# Reading a nanobody interface with a DUF6957 protein

The starting design is a nanobody (VHH) that sits against a bacterial DUF6957 domain-containing protein, using all three CDRs and a face of its framework. All structures and binding outcomes here are computed, with nothing measured.

Target sequence: MKTNVEDWQIVSVLDNGAIVGEVLWGICVDDSTRRFIKGDYIRTSRIVKSHNQLIETVSGNIYRLLGEGVKSHISITDIGLLRQGFSPQEIKYLNSTGINKQH

Starting nanobody: EVQLVESGGGLVQPGGSLRLSCAASGFTLGDWIASWVRQAPGKGLEWIGRISKAGDTSYNPSLKSLVTISRDNSKNTLYLQMNSLRAEDTATYYCATFKIDKRSKTVKFYWGQGTTVTVSS

Modelled complex:
Amino acid sequence: MKTNVEDWQIVSVLDNGAIVGEVLWGICVDDSTRRFIKGDYIRTSRIVKSHNQLIETVSGNIYRLLGEGVKSHISITDIGLLRQGFSPQEIKYLNSTGINKQH
Amino acid sequence: EVQLVESGGGLVQPGGSLRLSCAASGFTLGDWIASWVRQAPGKGLEWIGRISKAGDTSYNPSLKSLVTISRDNSKNTLYLQMNSLRAEDTATYYCATFKIDKRSKTVKFYWGQGTTVTVSS
Repeated sequence: MKTNVEDWQIVSVLDNGAIVGEVLWGICVDDSTRRFIKGDYIRTSRIVKSHNQLIETVSGNIYRLLGEGVKSHISITDIGLLRQGFSPQEIKYLNSTGINKQH
Repeated sequence: EVQLVESGGGLVQPGGSLRLSCAASGFTLGDWIASWVRQAPGKGLEWIGRISKAGDTSYNPSLKSLVTISRDNSKNTLYLQMNSLRAEDTATYYCATFKIDKRSKTVKFYWGQGTTVTVSS
């Protein structure tokens, strides 16, 4: 047992409309691996296995999904923003603000 | 109607402190995850930090010693305390909130209009 995550999203990374990978985004509830503390933002490497509420990533780490979550997506050009700590929704708004300012 | 309104910005001297507020209306802020972000003139957005529904905080490592996020559920208001302000902290500061809505299976997300902080002699 590794890292329990709540308020989670499975984030599809898109390149020209095609999914090129998925990552886990969420909030750490508790972590026996000593990488995170409660309340930490979780952003993972690419998901390689998903079964029930368990996620395995390419780094070999295991995450348990607690409660409700959603699927979301970002463009591959925005992966750096996700790594900085932004949520997928913040990224989407940032992109729309650029478009809105160009009206 | 849902609103997030930031306030508390203004002119402050280097080395000073400032507390920003983000007042929520139309929803109960304590049931949501909330973030502070900022944008300096001519620069991209910088993530400051986040507070969970349970009140646990997470910060941008580069800002962690300078900022504190808190929430007062009785006032439905999110706060950002900033200390030891520098010229590079001049920016527009935004709050954002989100919640996974079980019934619609979507994320509800709101973003404020921003409040401007100018750090200058």

Numbering runs sequentially along each chain, without an antibody scheme. The binder's Val37, Leu45 and Trp47 gather around target Phe86, while its Ser35 and Arg50 make polar contacts with target Glu90. In CDR2, Lys53 pairs with target Asp7, and Asp56 with target Lys38. CDR3 stretches from the target's Glu68 loop to the helix carrying Gln89 and Tyr93.

Each step modifies the reference, meaning the best design so far, and is compared with it.

## Step 1: R50H and I100Y

With R50H in CDR2 and I100Y in CDR3, predicted binding is about the same, so the start remains the reference.

The binder's Arg50 lies against target Trp25, hydrogen-bonds to the Gly85 backbone and forms a salt bridge with Glu90. The shorter histidine instead meets target Ile27, Tyr41 and the Gly39 backbone. Binder Tyr100 gives up isoleucine's contacts with target Asp7 and Gly69 but hydrogen-bonds to Glu68, and binder Trp32 now touches all three. Gains may be offsetting losses.

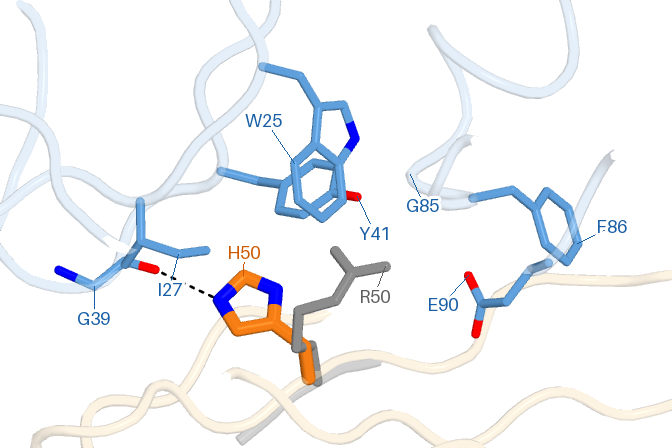
R50H, with the old side chain gray, the new one orange, and target residues including Trp25, Tyr41 and Glu90 blue. These views use one predicted model apiece and draw its polar contacts as dashes; the text goes by what most predictions agree on, which may be fewer bonds.

## Step 2: W32Y and K53R

Combining W32Y in CDR1 with K53R in CDR2 ranks higher, and this becomes the reference.

Lysine at binder position 53 pairs only with target Asp7, whereas arginine's broad guanidinium group bridges both Glu6 and Asp7. Neither aromatic residue at binder position 32 holds a steady contact. The added salt bridge is a tempting explanation, but the pair does not isolate it.

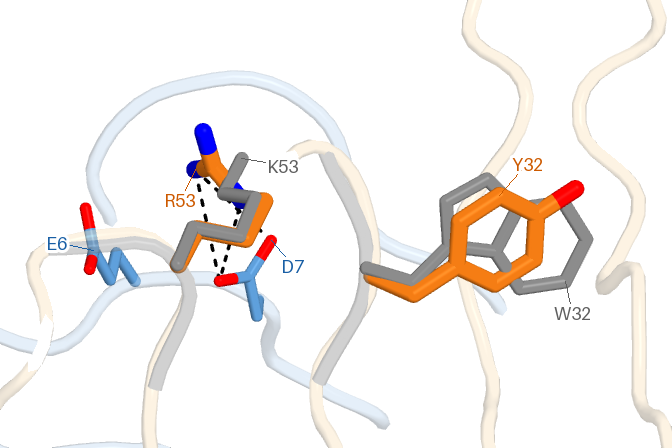
K53R and W32Y with target Glu6 and Asp7.

## Step 3: R53K and D56Y

The CDR2 changes R53K and D56Y leave predicted affinity essentially level, and neither is kept.

Lysine loses the bridge to target Glu6. Tyrosine still rests against target Lys38 and Gly39, but lacks aspartate's charge to pair with the lysine. Apparently these salt bridges are dispensable here, perhaps because water competes well for the charges.

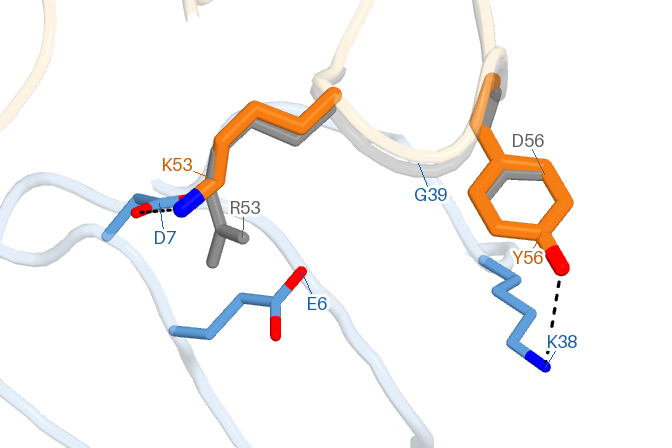
D56Y and R53K with target Glu6, Asp7, Lys38 and Gly39.

## Step 4: R50H and S58L

R50H with S58L, both in CDR2, ranks lower and is dropped.

Histidine trades arginine's hold on target Trp25, Gly85 and Glu90 for hydrogen bonds to Gly39 and Tyr41. Leucine settles against target Asp40 and Tyr41, which serine only grazes, and binder Asp56 loses its salt bridge. The added packing seems insufficient compensation, though the level result in step 1 cautions against blaming histidine alone.

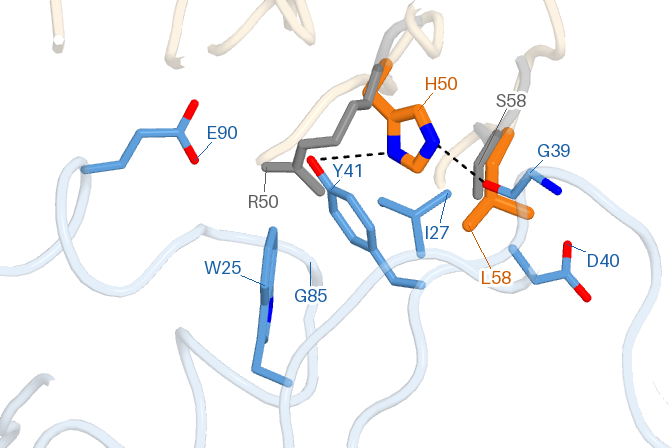
R50H and S58L with target Trp25, Asp40, Tyr41 and Glu90.

## Step 5: T106I and F109Y

Predicted binding is weaker with T106I and F109Y in CDR3, so the reference stands.

Binder Phe109 lies along the target helix at Gln89, Glu90 and Tyr93. Tyrosine loses the Glu90 contact, possibly because accommodating its hydroxyl shifts the ring. At binder position 106, threonine's faint touch on target Val70 gives way to no consistent contact.

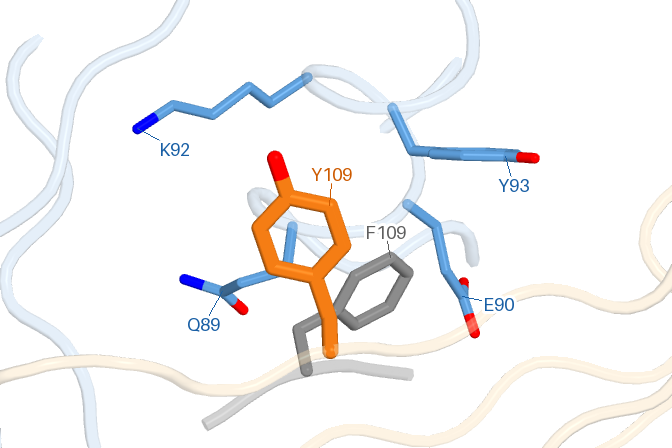
F109Y with target Gln89, Glu90, Lys92 and Tyr93.

## Step 6: R50T and F109L

R50T together with F109L is strongly disfavored by the calculation and is set aside.

Threonine, short and neutral, hydrogen-bonds to target Tyr41 but replaces none of arginine's contacts. Leucine touches the same helix residues as phenylalanine, while binder Ile100 slips off target Glu68. Losing arginine looks the likelier cause, although leucine's smaller surface may contribute.

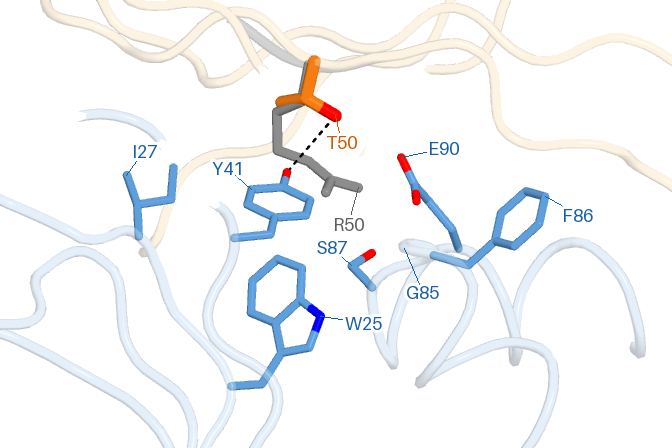
R50T with target Trp25, Tyr41, Gly85 and Glu90.

## Step 7: A34S and R53K

A34S in CDR1 plus R53K ranks about even with the reference, which stays.

Neither alanine nor serine at binder position 34 steadily engages the target, and lysine again keeps target Asp7 while releasing Glu6. Together with step 3, this weakens the case that the Glu6 bridge alone explains step 2.

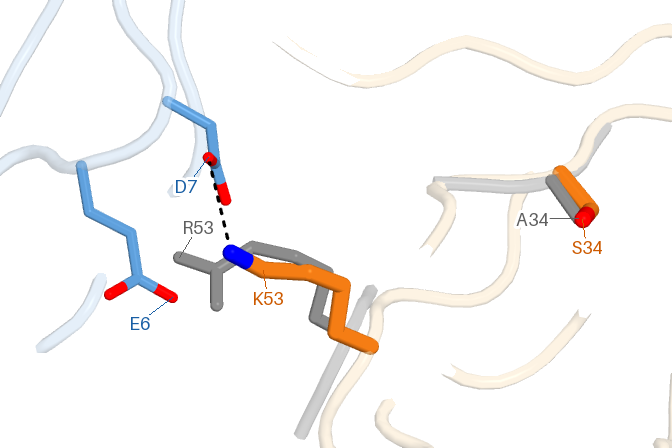
R53K and A34S with target Glu6 and Asp7.

## Step 8: I33Y and R50T

Predicted affinity falls sharply with I33Y in CDR1 and R50T, and both are discarded.

In the reference, binder Ile33 touches target Asp7 and binder Arg50 bridges to target Glu90. The variant cannot be placed reliably on the target, so its contacts are unknown. A bulky ring might crowd the interface just as the arginine is lost, but that is conjecture.

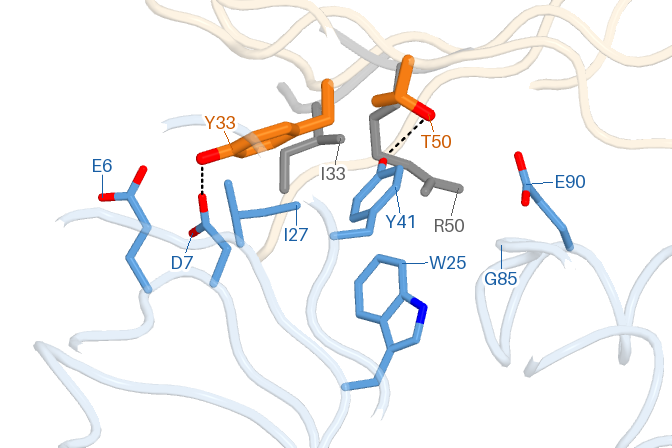
R50T and I33Y with target Asp7, Trp25, Ile27 and Glu90.

## Step 9: T57A and K108I

T57A in CDR2 and K108I in CDR3 are predicted to stabilize the complex, and both carry forward.

Binder Thr57 only brushes target Gly39, and alanine has no lasting contact. Neither does lysine or isoleucine at binder position 108. Elsewhere, binder Arg53 gains packing against target Asp7, and binder Tyr94 loses target Ile99. These contacts do not clearly explain the gain; an effect on loop shape is possible.

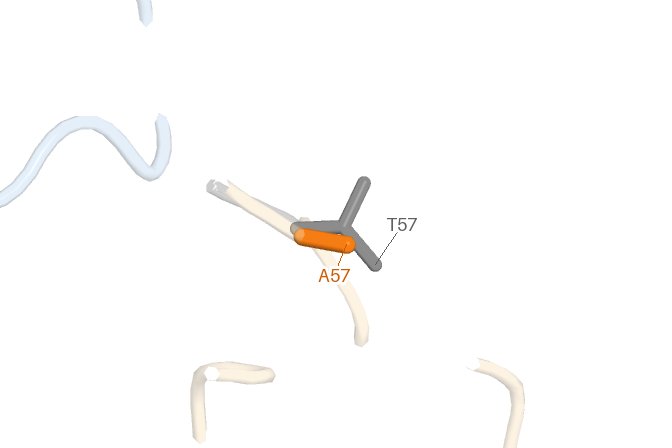
T57A, with no target residue near enough to be drawn.

## Step 10: S58P and A96L

The variant carrying S58P and A96L ranks far lower and is not kept.

Proline touches target Asp40. At the base of CDR3, leucine presses on target Glu90 and Tyr93, where alanine hardly reaches Glu90. Meanwhile, binder Asp56 loses its salt bridge and binder Ile100 loses target Glu68. Proline may distort the backbone, or leucine may wedge the surfaces apart: a new contact can cost existing ones.

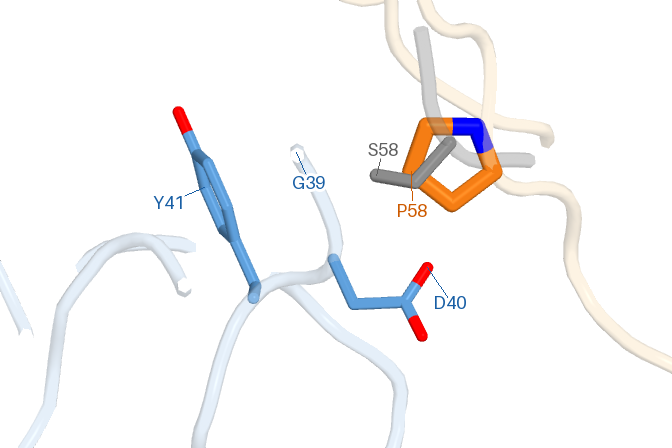
S58P with target Gly39, Asp40 and Tyr41.

## Step 11: S35N and T106L

With S35N in CDR1 and T106L in CDR3, predicted binding is much weaker, and the reference holds.

Binder Ser35 hydrogen-bonds to target Glu90. Asparagine is also polar, but it is larger and finds no steady partner, and leucine loses threonine's light contact with target Val70. A plausible reading is that the space beside target Glu90 suits a small hydroxyl, though both replacements of binder Thr106 appear in lower-ranked variants.

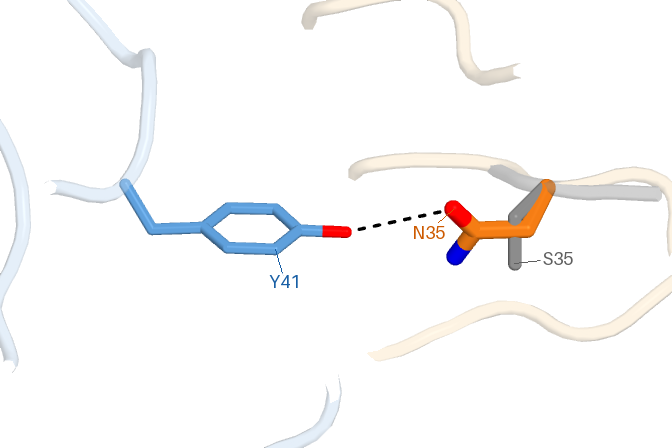
S35N with target Tyr41, the old binder overlaid on the new pose.

## Step 12: F98M and I100N

Predicted affinity rises with F98M and I100N in CDR3, making this the new reference.

Flexible methionine keeps phenylalanine's contact with target Trp25 and also reaches Ser87. Asparagine gives up target Asp7, stays against Glu68, Gly69 and Val70, and hydrogen-bonds to the backbone of Trp8 and Glu68. Its amide can satisfy backbone groups as isoleucine cannot. Either change may outweigh the loss of a salt bridge between binder Lys105 and target Glu68.

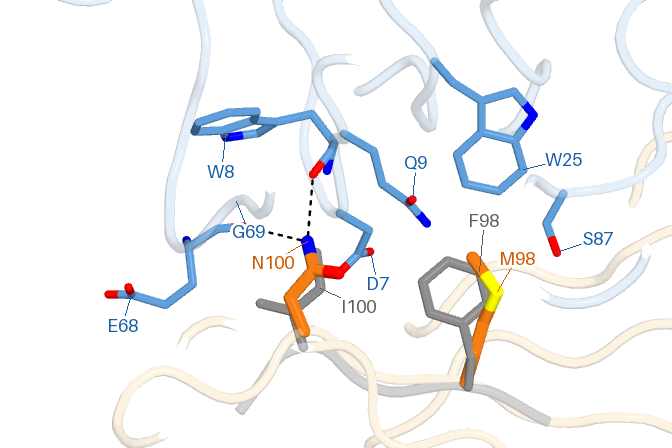
I100N and F98M with target Trp8, Trp25, Glu68 and Ser87.

## Step 13: R53K and M98F

R53K with M98F is predicted to destabilize the complex greatly, so neither is adopted.

Lysine loses target Glu6. Phenylalanine touches target Trp25 and Ser87 just as methionine does, but binder Asn100 no longer packs against target Glu68. Since R53K is tolerated in steps 3 and 7, suspicion falls on the rigid ring, which may fit poorly in a loop containing that asparagine.

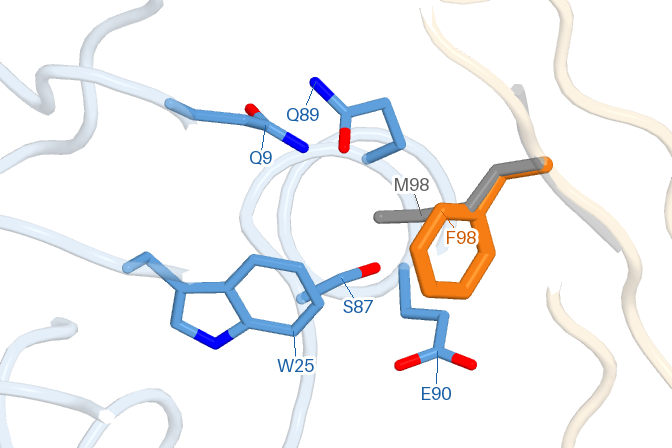
M98F with target Gln9, Trp25, Ser87 and Glu90.

## Step 14: I33T and F109Y

The calculation disfavors I33T with F109Y, leaving the reference in place.

Binder Ile33 by now spans target Asp7, Trp25 and Ile27, whereas the smaller threonine retains only Asp7. Binder Tyr109 keeps target Gln89 but loses Glu90 and Tyr93. Both changes add polarity and thin the packing, so either could be responsible.

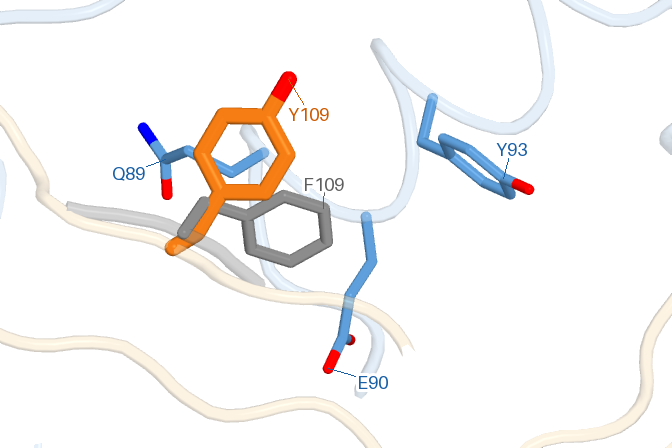
F109Y with target Gln89, Glu90 and Tyr93.

## Step 15: S58F and N100Y

S58F plus N100Y ranks far below the reference and is dropped.

Phenylalanine leans on target Asp40. Tyrosine stays by the target's Glu68 loop and hydrogen-bonds to that residue, but asparagine's backbone bonds disappear. Binder Ile33 and Arg53 also lose packing against target Asp7, suggesting that the larger rings shift how the nanobody sits.

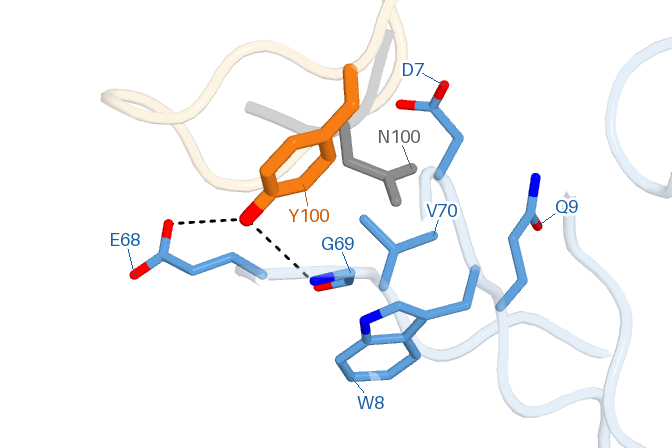
N100Y with target Trp8, Glu68, Gly69 and Val70.

## Step 16: N100Y and F109W

Pairing N100Y with F109W makes predicted binding far weaker, and the reference is unchanged.

This time binder Tyr100 has no stable contact at all. Tryptophan meets the same helix residues as phenylalanine, but binder Trp47 loses its hydrogen bond to the target Gly85 backbone. Loss of asparagine is the common thread with step 15, although neither step isolates it.

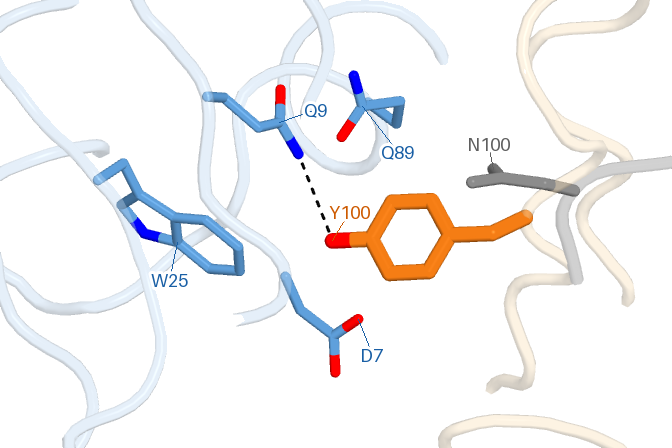
N100Y with target Asp7, Gln9, Trp25 and Gln89, the old binder overlaid on the new pose.

## The resulting design

The best design comes from step 12 and ranks far higher than the start. It carries W32Y, K53R, T57A, F98M, I100N and K108I, and its interface is confidently predicted.

Final nanobody: EVQLVESGGGLVQPGGSLRLSCAASGFTLGDYIASWVRQAPGKGLEWIGRISRAGDASYNPSLKSLVTISRDNSKNTLYLQMNSLRAEDTATYYCATMKNDKRSKTVIFYWGQGTTVTVSS

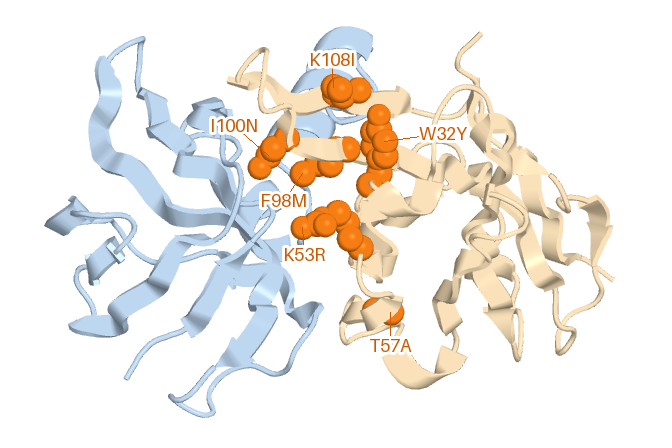
The whole final complex, with the target pale blue, the binder pale orange and side chains differing from the start as orange spheres.

## What this target wants from a binder

Because the changes come in pairs, single-position preferences are inferences. Around target Glu90, the predictions favor a small hydroxyl at binder position 35 and a long, positive arginine at 50. Against target Trp25 they favor the binder's hydrophobic Ile33 and flexible Met98. The backbone of target Trp8 and Glu68 suits a compact amide, binder Asn100, while the target helix suits the plain ring of binder Phe109.

The binder's Val37, Leu45, Trp47 and Trp111 cover the target's Phe86, Tyr93 and Leu94 patch, though no step varies them. Binder Arg53 and Asp56 complement nearby charges but appear more forgiving.

Within the pairs tried, the predictions disfavor threonine at binder position 50, tyrosine or threonine at 33, asparagine at 35, and aromatic replacements for Met98 or Asn100. They also disfavor replacing binder Phe109 or Thr106, putting proline at 58, and adding bulk at 58 or 96, where extra packing comes with lost contacts elsewhere.